Biochemist: The target is a bacterial DUF4188 domain-containing protein: MMASNFYIVHHTARLGVSHKYFENMESWWTEDRGKQFNENLQNAGIHIHKGMFINKNLVFCIYEARGTVSDAEFQEFIDGPGALGVHMGLYPEKPWNNTCHKINPSLGGSNPPFEPYFED

The starting nanobody, numbered sequentially along its chain, is: EVQLVESGGGLVQPGGSLRLSCAASGRTSDINIMGWFRQAPGQEREFVALIFWDSGYTDYSDSAKGRFTISRDNAKNTVYLQMNSLKPEDTGVYFCAALQLFPPARLYWGQGTQVTVSS

The two are predicted to dock like this:
Amino acid sequence: MMASNFYIVHHTARLGVSHKYFENMESWWTEDRGKQFNENLQNAGIHIHKGMFINKNLVFCIYEARGTVSDAEFQEFIDGPGALGVHMGLYPEKPWNNTCHKINPSLGGSNPPFEPYFED
Amino acid sequence: EVQLVESGGGLVQPGGSLRLSCAASGRTSDINIMGWFRQAPGQEREFVALIFWDSGYTDYSDSAKGRFTISRDNAKNTVYLQMNSLKPEDTGVYFCAALQLFPPARLYWGQGTQVTVSS
Repeated sequence: MMASNFYIVHHTARLGVSHKYFENMESWWTEDRGKQFNENLQNAGIHIHKGMFINKNLVFCIYEARGTVSDAEFQEFIDGPGALGVHMGLYPEKPWNNTCHKINPSLGGSNPPFEPYFED
Repeated sequence: EVQLVESGGGLVQPGGSLRLSCAASGRTSDINIMGWFRQAPGQEREFVALIFWDSGYTDYSDSAKGRFTISRDNAKNTVYLQMNSLKPEDTGVYFCAALQLFPPARLYWGQGTQVTVSS
């Protein structure tokens, strides 16, 4: 069994587009779309541990991915159409630049930063 | 689950003030954003104000800027909307909303509280 990988993702505003994210949050985001996002995450082997909305230009999130999910596959999911909570219905316009940083547990002390969601 | 209960609505004269409260209960540690929306009869629900739970960042609609203030009491899991210089066009049902981004991702709404601004 491969251990899970943890990523910190910086969602940095794309000028001229990111204001539409918050407008769509008011109108486009529904409970059914939230459920669909959760299903898409599970199907991709990805889990969100923490989300921090800093301001309208910056959001930090910590994700976990199964060890079988490559770094490239993780990035592709975050940038892709299945990440409903990230694009908020604006795909392919993209309200955020999504910079993914793989967390190195040796540098961070205790490993992993959260109790793993994926157990196998 | 998160439950949201609004209070503080009422009848007020133009130029008056009201303070709305929204008490959150249940699994509130997962909330990312809270906000206030309002709906006048025959109109769509419109954004009034939001607060980012972790950072305390606030933002307002154009109609609310300068008159309304959203704030949070962390110890009470309560969000407030202080409404000053009220106008008849502020009349409507005010809803509290909470967004949870973590699985399961959810959007919660309160039942609403009536605000009426009239002579």

Structural biologist: Every structure and binding outcome here is computed from modelled complexes, not measured.

Biochemist: Take the starting nanobody as the reference. Do its mutations Asp54Thr, Tyr57Phe and Pro104Thr leave binding intact?

Structural biologist: No, they are predicted to impair it. In the binder's CDR2, Asp54 forms a salt bridge with target Lys50, and Tyr57 rests against target Asn55 and Lys56; Pro104 in CDR3 only grazes target Asn38. Threonine cannot supply the charge and phenylalanine lacks the hydroxyl, but the variant has no reliable pose to show which matters.

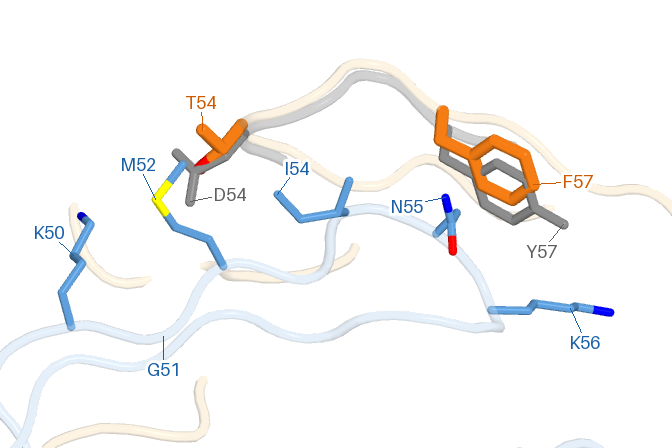
Binder Tyr57Phe and Asp54Thr near target Lys50, Asn55 and Lys56, with old side chains gray, new ones orange and target residues blue. Only one of the repeated predictions is pictured each time, with dashes for its possible hydrogen bonds; the text counts only contacts that most of the models share.

Biochemist: Characterise the effect of Ile33Val, Phe52Trp, Asp54Gln and Pro104Phe on binding.

Structural biologist: Unfavourable: predicted binding suffers, and the model cannot place the binder with confidence. Binder Phe52 lies against target Phe22, Phe53, Ile54 and Asn55, while Ile33 in CDR1 also meets target Phe53. Resizing both may spoil that largely hydrophobic fit, and the charge facing target Lys50 goes too.

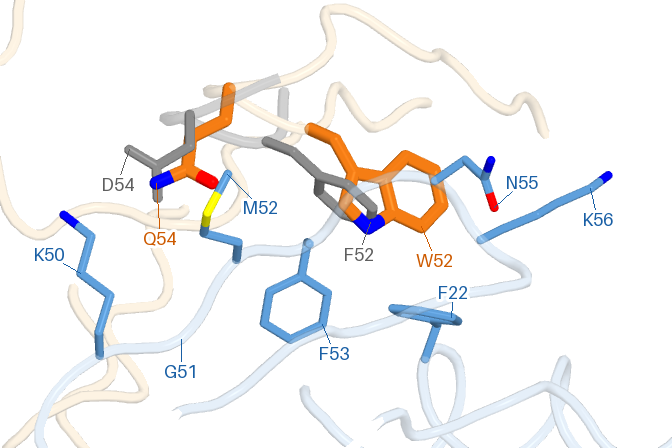
Binder Phe52Trp and Asp54Gln near target Phe22, Lys50 and Phe53.

Biochemist: What happens when the binder carries Phe52Ser, Tyr57Asp and Leu101Arg?

Structural biologist: Binding probably deteriorates, and no dependable pose emerges. Two aromatic rings give way to small polar groups, and Leu101, which covers target Phe53 from CDR3, becomes charged. That plausibly leaves the target's hydrophobic surface poorly covered.

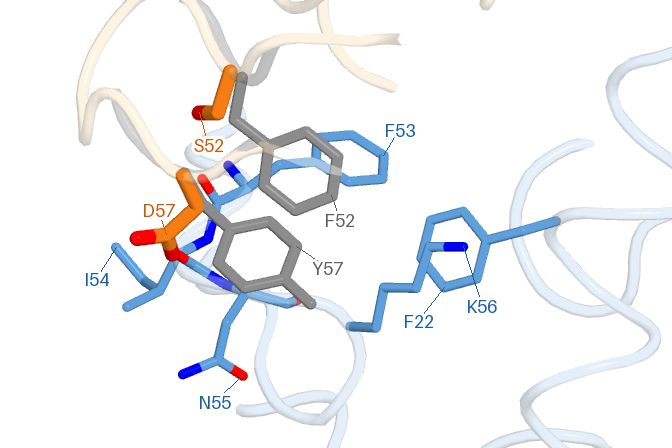
Binder Phe52Ser and Tyr57Asp near target Phe22, Phe53 and Lys56, with the variant laid onto the reference pose.

Biochemist: Before I put Phe52Tyr, Ser55Lys, Arg106Glu and Leu107Ala on the order sheet, do they hurt binding?

Structural biologist: No, they are predicted to be essentially neutral, although the binder shifts. Tyr52 keeps target Phe22 and Phe53 but leaves Ile54 and Asn55. Lys55 lies against target Phe53 and Ile54 without serine's hydrogen bonds to their backbone. Binder Tyr57 loses target Asn55, and Asp59 loses its salt bridge to target Lys56. Glu106 gives up a marginal touch on target Glu31.

Meanwhile, Ala107 stays on target Trp29, which gains packing from binder Phe37 and Ala97 and a hydrogen bond from the Ala98 backbone. Those gains may offset the losses. The reference stays.

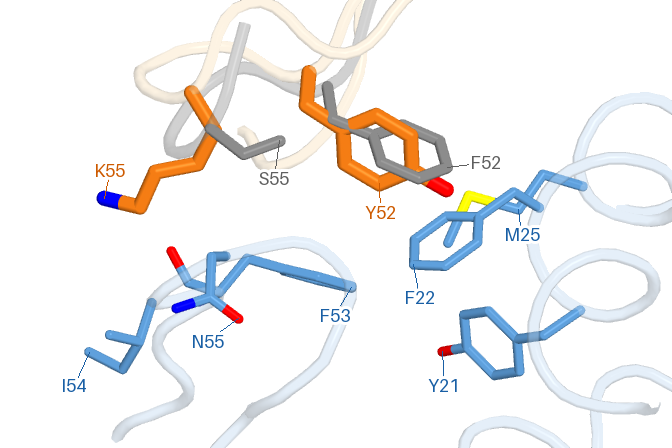
Binder Phe52Tyr and Ser55Lys near target Phe22, Phe53 and Ile54, with the old binder laid onto the new pose.

Biochemist: Would Asp54Gln, Tyr57Ile, Phe102Glu and Ala105Ile hurt how this binder sticks?

Structural biologist: Yes, they are predicted to hurt, leaving its placement uncertain. Binder Phe102 lies along the target strand from Ile48 to Gly51, and glutamate would replace that broad ring with a charge that is costly to bury. Ala105 sits against target Gly34, where isoleucine may not fit. The two CDR2 mutations could also contribute.

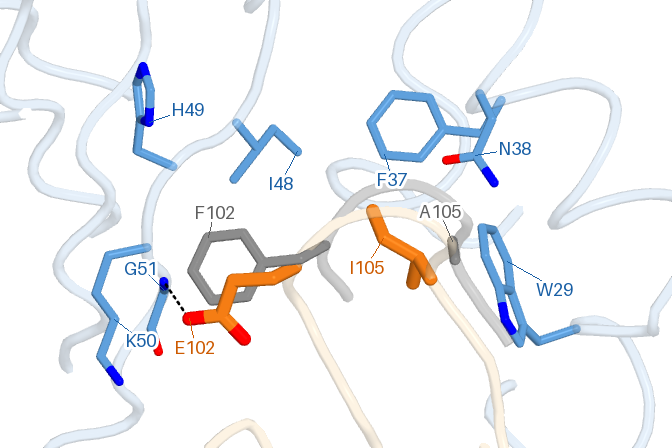
Binder Phe102Glu and Ala105Ile near target Asn38, Ile48 and Lys50.

Biochemist: Do Asp54Gln, Ala105Arg and Arg106Ile leave binding intact?

Structural biologist: No, modelled binding is impaired, with no convincing pose. The binder's Ala105 backbone hydrogen-bonds to target Asn38, an approach a long arginine might obstruct. Arg106 has little contact to lose, but the salt bridge from position 54 is again impossible, so the cause is unresolved.

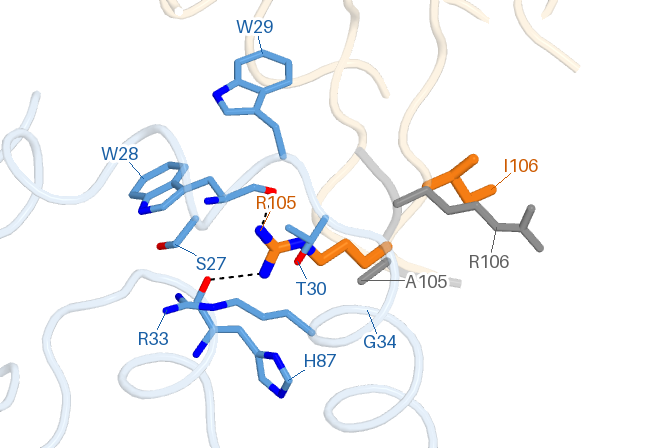
Binder Ala105Arg and Arg106Ile near target Trp29, Arg33 and Gly34.

Biochemist: How would you characterise Leu50Met, Ser55Lys and Tyr57Pro?

Structural biologist: Unfavourable: binding is expected to suffer, and the pose is unreliable. Binder Leu50 has no consistent contact, and Lys55 was tolerated in the shifted variant. That casts suspicion on proline, which removes the ring beside target Asn55 and Lys56 and constrains the CDR2 backbone.

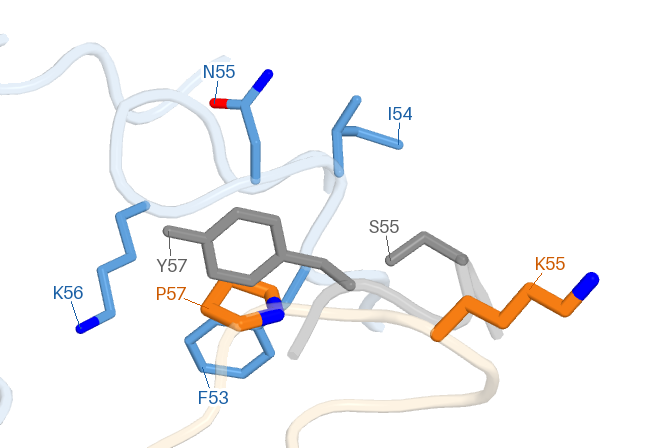
Binder Tyr57Pro and Ser55Lys near target Ile54, Asn55 and Lys56.

Biochemist: What happens with just Tyr57Phe and Asp59Glu?

Structural biologist: Binding probably deteriorates, and the model settles on no clear pose. Both binder residues meet target Lys56, Asp59 through a salt bridge. The ring and charge survive, so the missing hydroxyl or longer acid may matter, but the contacts don't explain the result.

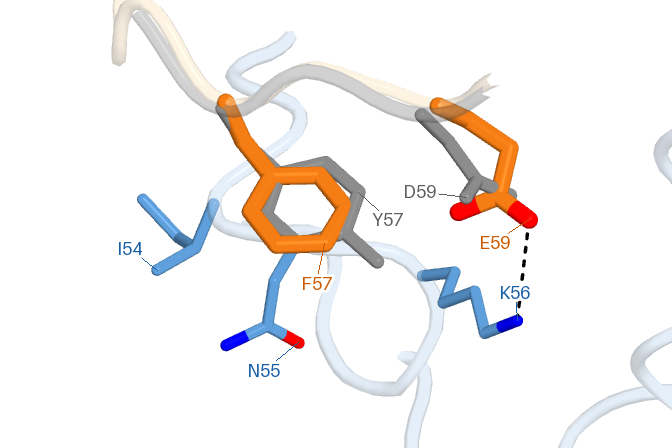
Binder Tyr57Phe and Asp59Glu near target Asn55 and Lys56.

Biochemist: Before I order Ile33Thr, Phe52Ile, Tyr57Phe and Ala105Gly, do they hurt binding?

Structural biologist: Yes, predicted binding suffers, without a trustworthy pose. Threonine and isoleucine offer target Phe53 less hydrophobic surface than the residues they replace, and glycine removes the methyl beside target Gly34. Tyr57Phe also recurs, so no single mutation can be blamed.

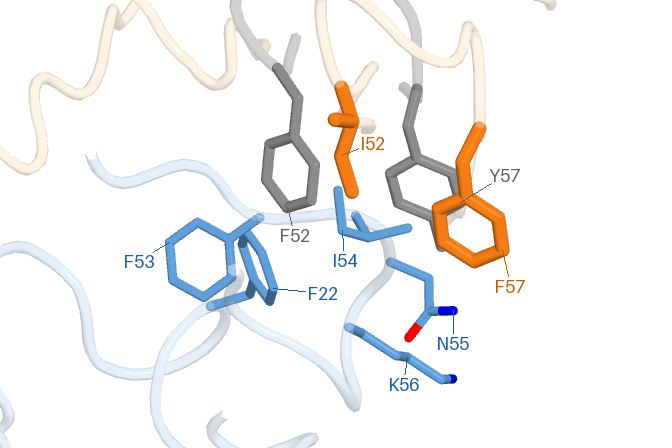
Binder Phe52Ile and Tyr57Phe near target Phe22, Phe53 and Lys56.

Biochemist: Would Phe52Val and Leu99Phe hurt?

Structural biologist: Yes, they are predicted to, and the binder's position becomes uncertain. Valine probably cannot span target Phe22 through to Asn55 as the ring does. In CDR3, Leu99 nestles against target Met25 and Trp29, where phenylalanine may be too bulky.

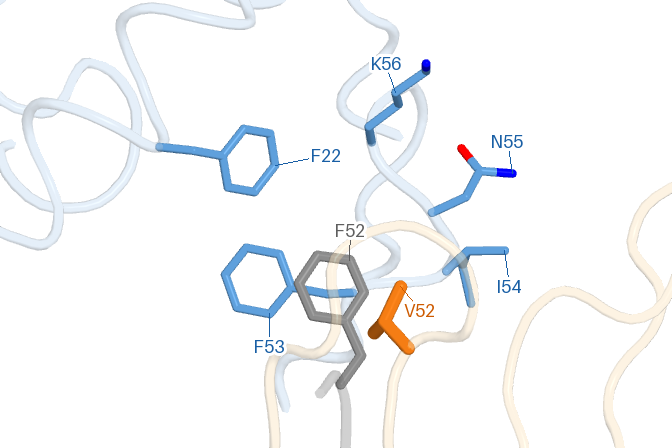
Binder Phe52Val near target Phe22, Phe53 and Ile54.

Biochemist: Do Phe52Trp and Pro103Arg leave binding intact?

Structural biologist: No, the model predicts impaired binding and gives no firm pose. Tryptophan preserves aromatic character but may overfill the space beside target Phe22 and Phe53. Binder Pro103 only brushes target Asn38, Leu41 and Ile48, though arginine there could alter the loop.

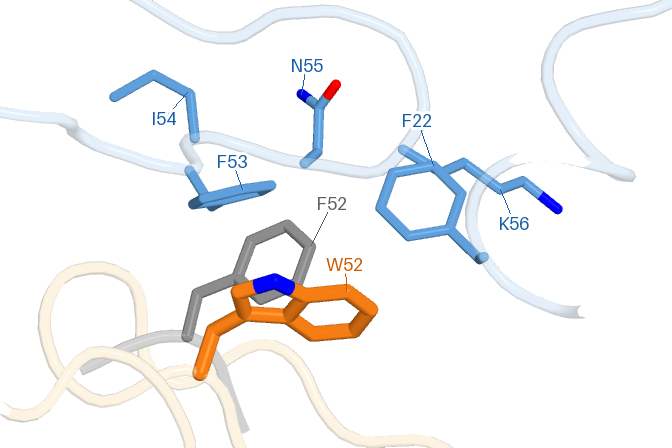
Binder Phe52Trp near target Phe22, Phe53 and Asn55.

Biochemist: Characterise the effect of Asn32Thr and Pro103Leu.

Structural biologist: Strongly favourable: predicted binding improves greatly. Thr32 in CDR1 stays against target Phe53 but loses asparagine's hydrogen bond to the target Gly51 backbone. Leu103 merely grazes target Asn38. Elsewhere, binder Leu107 gains target Glu26, while Leu99 leaves target Met25. These changes don't explain so large a gain; removing proline may let CDR3 settle better. Both mutations enter the new reference.

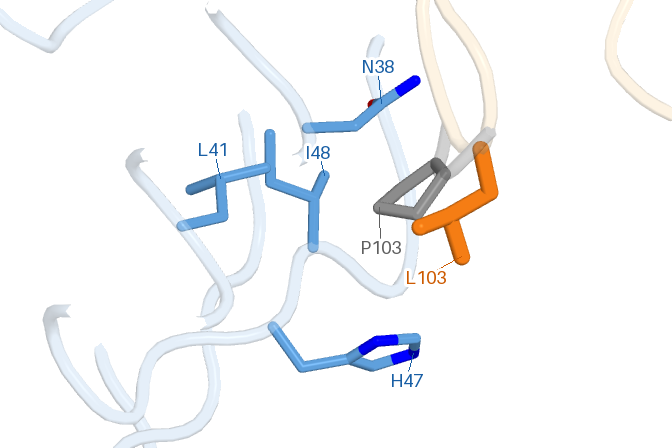
Binder Pro103Leu near target Asn38, Leu41 and Ile48.

Biochemist: What happens when that reference carries Phe52Tyr and Ser55Asp?

Structural biologist: Binding probably deteriorates sharply, with no credible pose. Binder Phe52 now reaches target Lys56 as well, and Ser55 still hydrogen-bonds to the backbone of target Phe53 and Ile54. Aspartate cannot donate hydrogen bonds as serine does. Since Tyr52 was tolerated once, I suspect the acid, although that earlier pose was different.

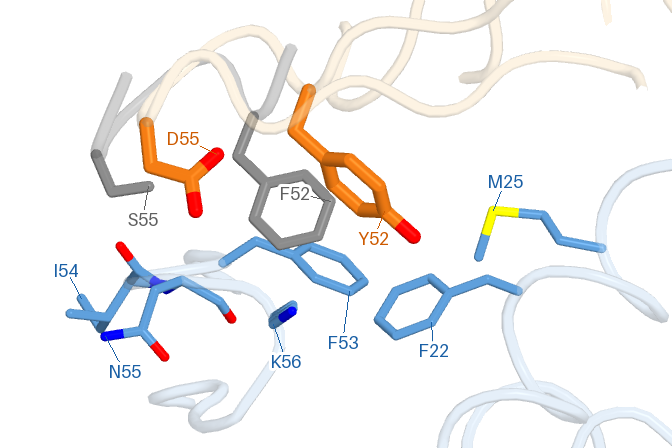
Binder Phe52Tyr and Ser55Asp near target Phe22, Phe53 and Ile54.

Biochemist: Before Leu101Phe and Leu107Val go on the order sheet, do they hurt binding?

Structural biologist: Yes, predicted binding suffers badly. Phe101 keeps target Phe53 but trades Trp29 for Gly85. The shorter Val107 leaves target Met25 and Glu26 and only skims Trp29. Binder Ile33 loses target Phe22, framework Phe37 loses target Met25, and framework Arg45 loses its salt bridge to target Glu26. The grip on that helix seems to loosen, despite a new salt bridge from binder Arg106 to target Glu31.

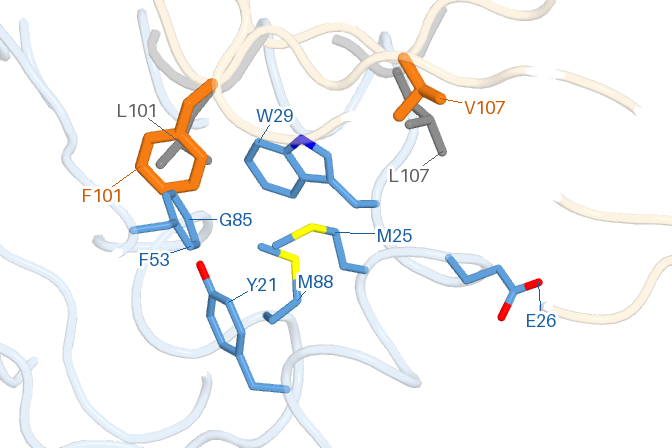
Binder Leu101Phe and Leu107Val near target Met25, Glu26, Trp29 and Phe53.

Biochemist: Would Phe52Glu, Asp54His and Leu99Met hurt?

Structural biologist: Yes, they are predicted to hurt severely, and no reliable pose remains. Glutamate brings charge to the target's Phe22 and Phe53 patch. Histidine replaces an aspartate that pairs with target Lys50 and touches Met52. Methionine, replacing the leucine on target Trp29, looks the mildest change, but it isn't isolated.

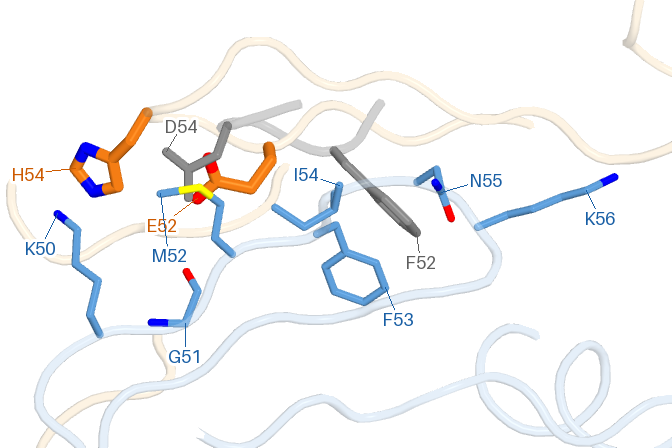
Binder Phe52Glu and Asp54His near target Lys50, Met52 and Phe53.

Biochemist: Do Asp59Glu and Phe102Trp leave binding intact?

Structural biologist: No, they greatly impair predicted binding. Glu59 forms a salt bridge with target Lys56, which Asp59 scarcely reaches in this reference. Trp102 keeps target Ile48 and Lys50 and adds Gly51. The visible loss is binder Thr32 leaving target Phe53, which hardly explains the drop. Added contacts need not mean a better design.

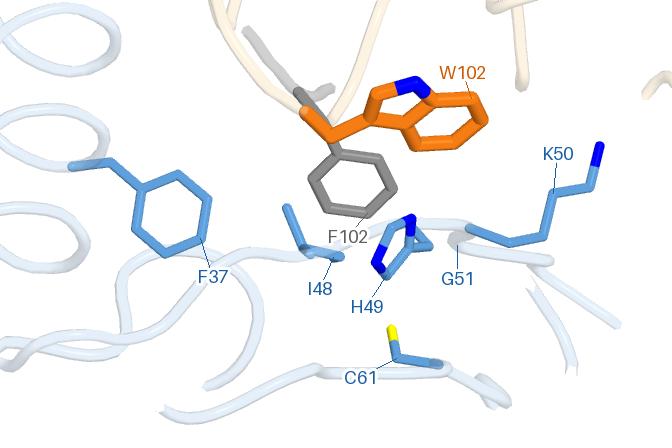
Binder Phe102Trp near target Ile48, Lys50 and Gly51.

Biochemist: Characterise the effect of Thr32Asn, Leu50Tyr and Leu103Asn.

Structural biologist: Favourable: predicted binding improves. The restored Asn32 stays on target Phe53. Binder Leu50 touches target Phe22 in this reference, and tyrosine keeps that contact with an aromatic ring. Asn103 replaces a glancing touch on target Asn38 with a hydrogen bond to the target Ile48 backbone. Ring and bond may both help, although binder Ile33 loses target Met25. All three mutations carry forward into the reference.

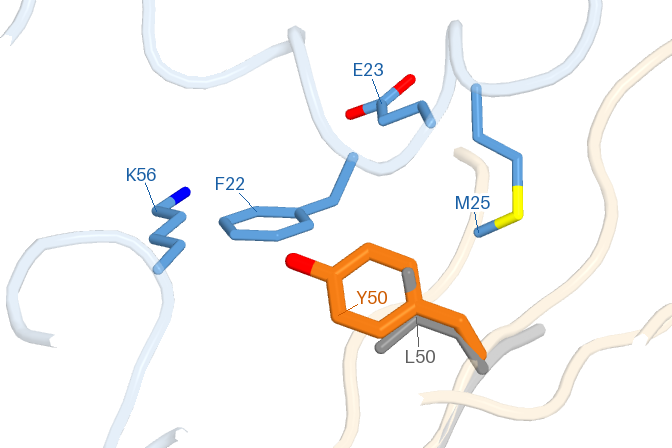
Binder Leu50Tyr near target Phe22, Glu23 and Met25.

Biochemist: What happens with Leu101Ile and Leu107Arg?

Structural biologist: Binding probably deteriorates. Ile101 retains target Trp29 and Phe53. Arg107 leaves target Met25 and Glu26 to lie against Trp29 and hydrogen-bond to its backbone. Binder Tyr50 gains target Met25, and binder Phe102 trades target Lys50 for target Phe37. The salt bridge from binder Arg45 to target Glu26 disappears again, suggesting that leucine at 107 helps hold this arrangement.

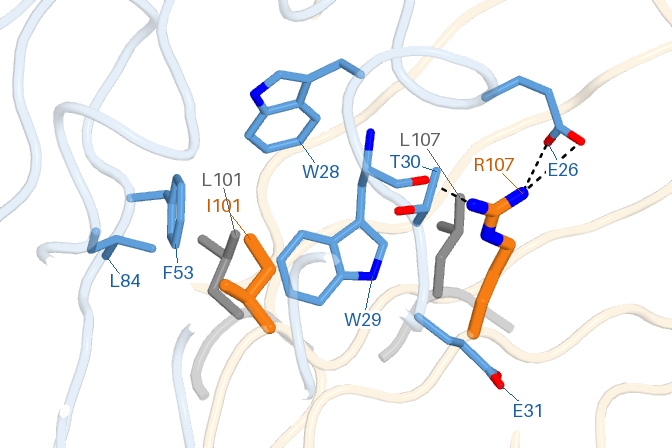
Binder Leu107Arg and Leu101Ile near target Glu26, Trp29 and Phe53.

Biochemist: Before I order Ser29Phe, Asp30Ser, Asn32Val and Trp53Leu, do they hurt binding?

Structural biologist: No, they are predicted to help. Val32 keeps the contact with target Phe53, and a nonpolar side chain may suit that ring. Binder positions 29, 30 and 53 make no lasting contact before or after, so they might act through loop shape. Binder Asp59 loses a salt bridge to target Lys56, and Leu101 leaves target Trp29, so the contacts don't account for the gain. All four mutations are kept.

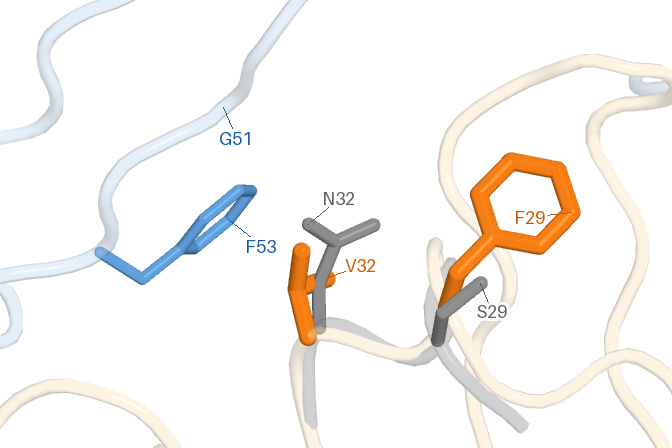
Binder Asn32Val and Ser29Phe, shown with target Gly51 and Phe53.

Biochemist: Which design comes out best overall?

Structural biologist: That one, with a confidently modelled interface and far better predicted binding than the start. It carries Ser29Phe, Asp30Ser, Asn32Val, Leu50Tyr, Trp53Leu and Pro103Asn: EVQLVESGGGLVQPGGSLRLSCAASGRTFSIVIMGWFRQAPGQEREFVAYIFLDSGYTDYSDSAKGRFTISRDNAKNTVYLQMNSLKPEDTGVYFCAALQLFNPARLYWGQGTQVTVSS

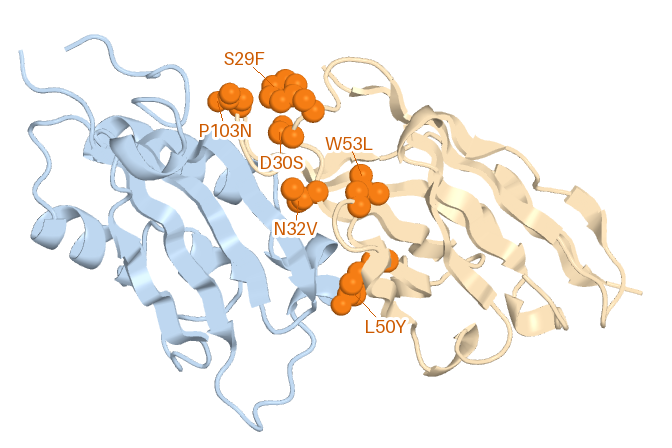
The whole final complex, with the target pale blue, the binder pale orange and side chains that differ from the start as orange spheres.

Biochemist: What does this target want from a binder?

Structural biologist: The predictions favour hydrophobic cover for target Phe22 and Phe53, supplied by binder Val32, Ile33, Tyr50, Phe52 and Leu101. Beside them, they favour a small hydrogen-bonding Ser55 against the target backbone and Tyr57 against target Asn55 and Lys56.

In CDR3, they favour leucines at 99 and 107 around target Trp29, Phe102 along target Ile48 to Lys50, and a small Ala105 whose backbone reaches target Asn38. Position 103 appears in improved designs as leucine or asparagine rather than proline. The framework contributes too, with binder Phe37 on target Met25, Phe47 on target Glu23, and Trp109 and a positively charged Arg45 on target Glu26.

They disfavour small, charged or oversized residues at binder position 52, replacing Tyr57, and mutations that pull Leu107 off the target helix. Every design replacing Asp54 also fares worse, although its salt bridge is not among the final contacts. Because mutations always come in groups here, these preferences remain inferences.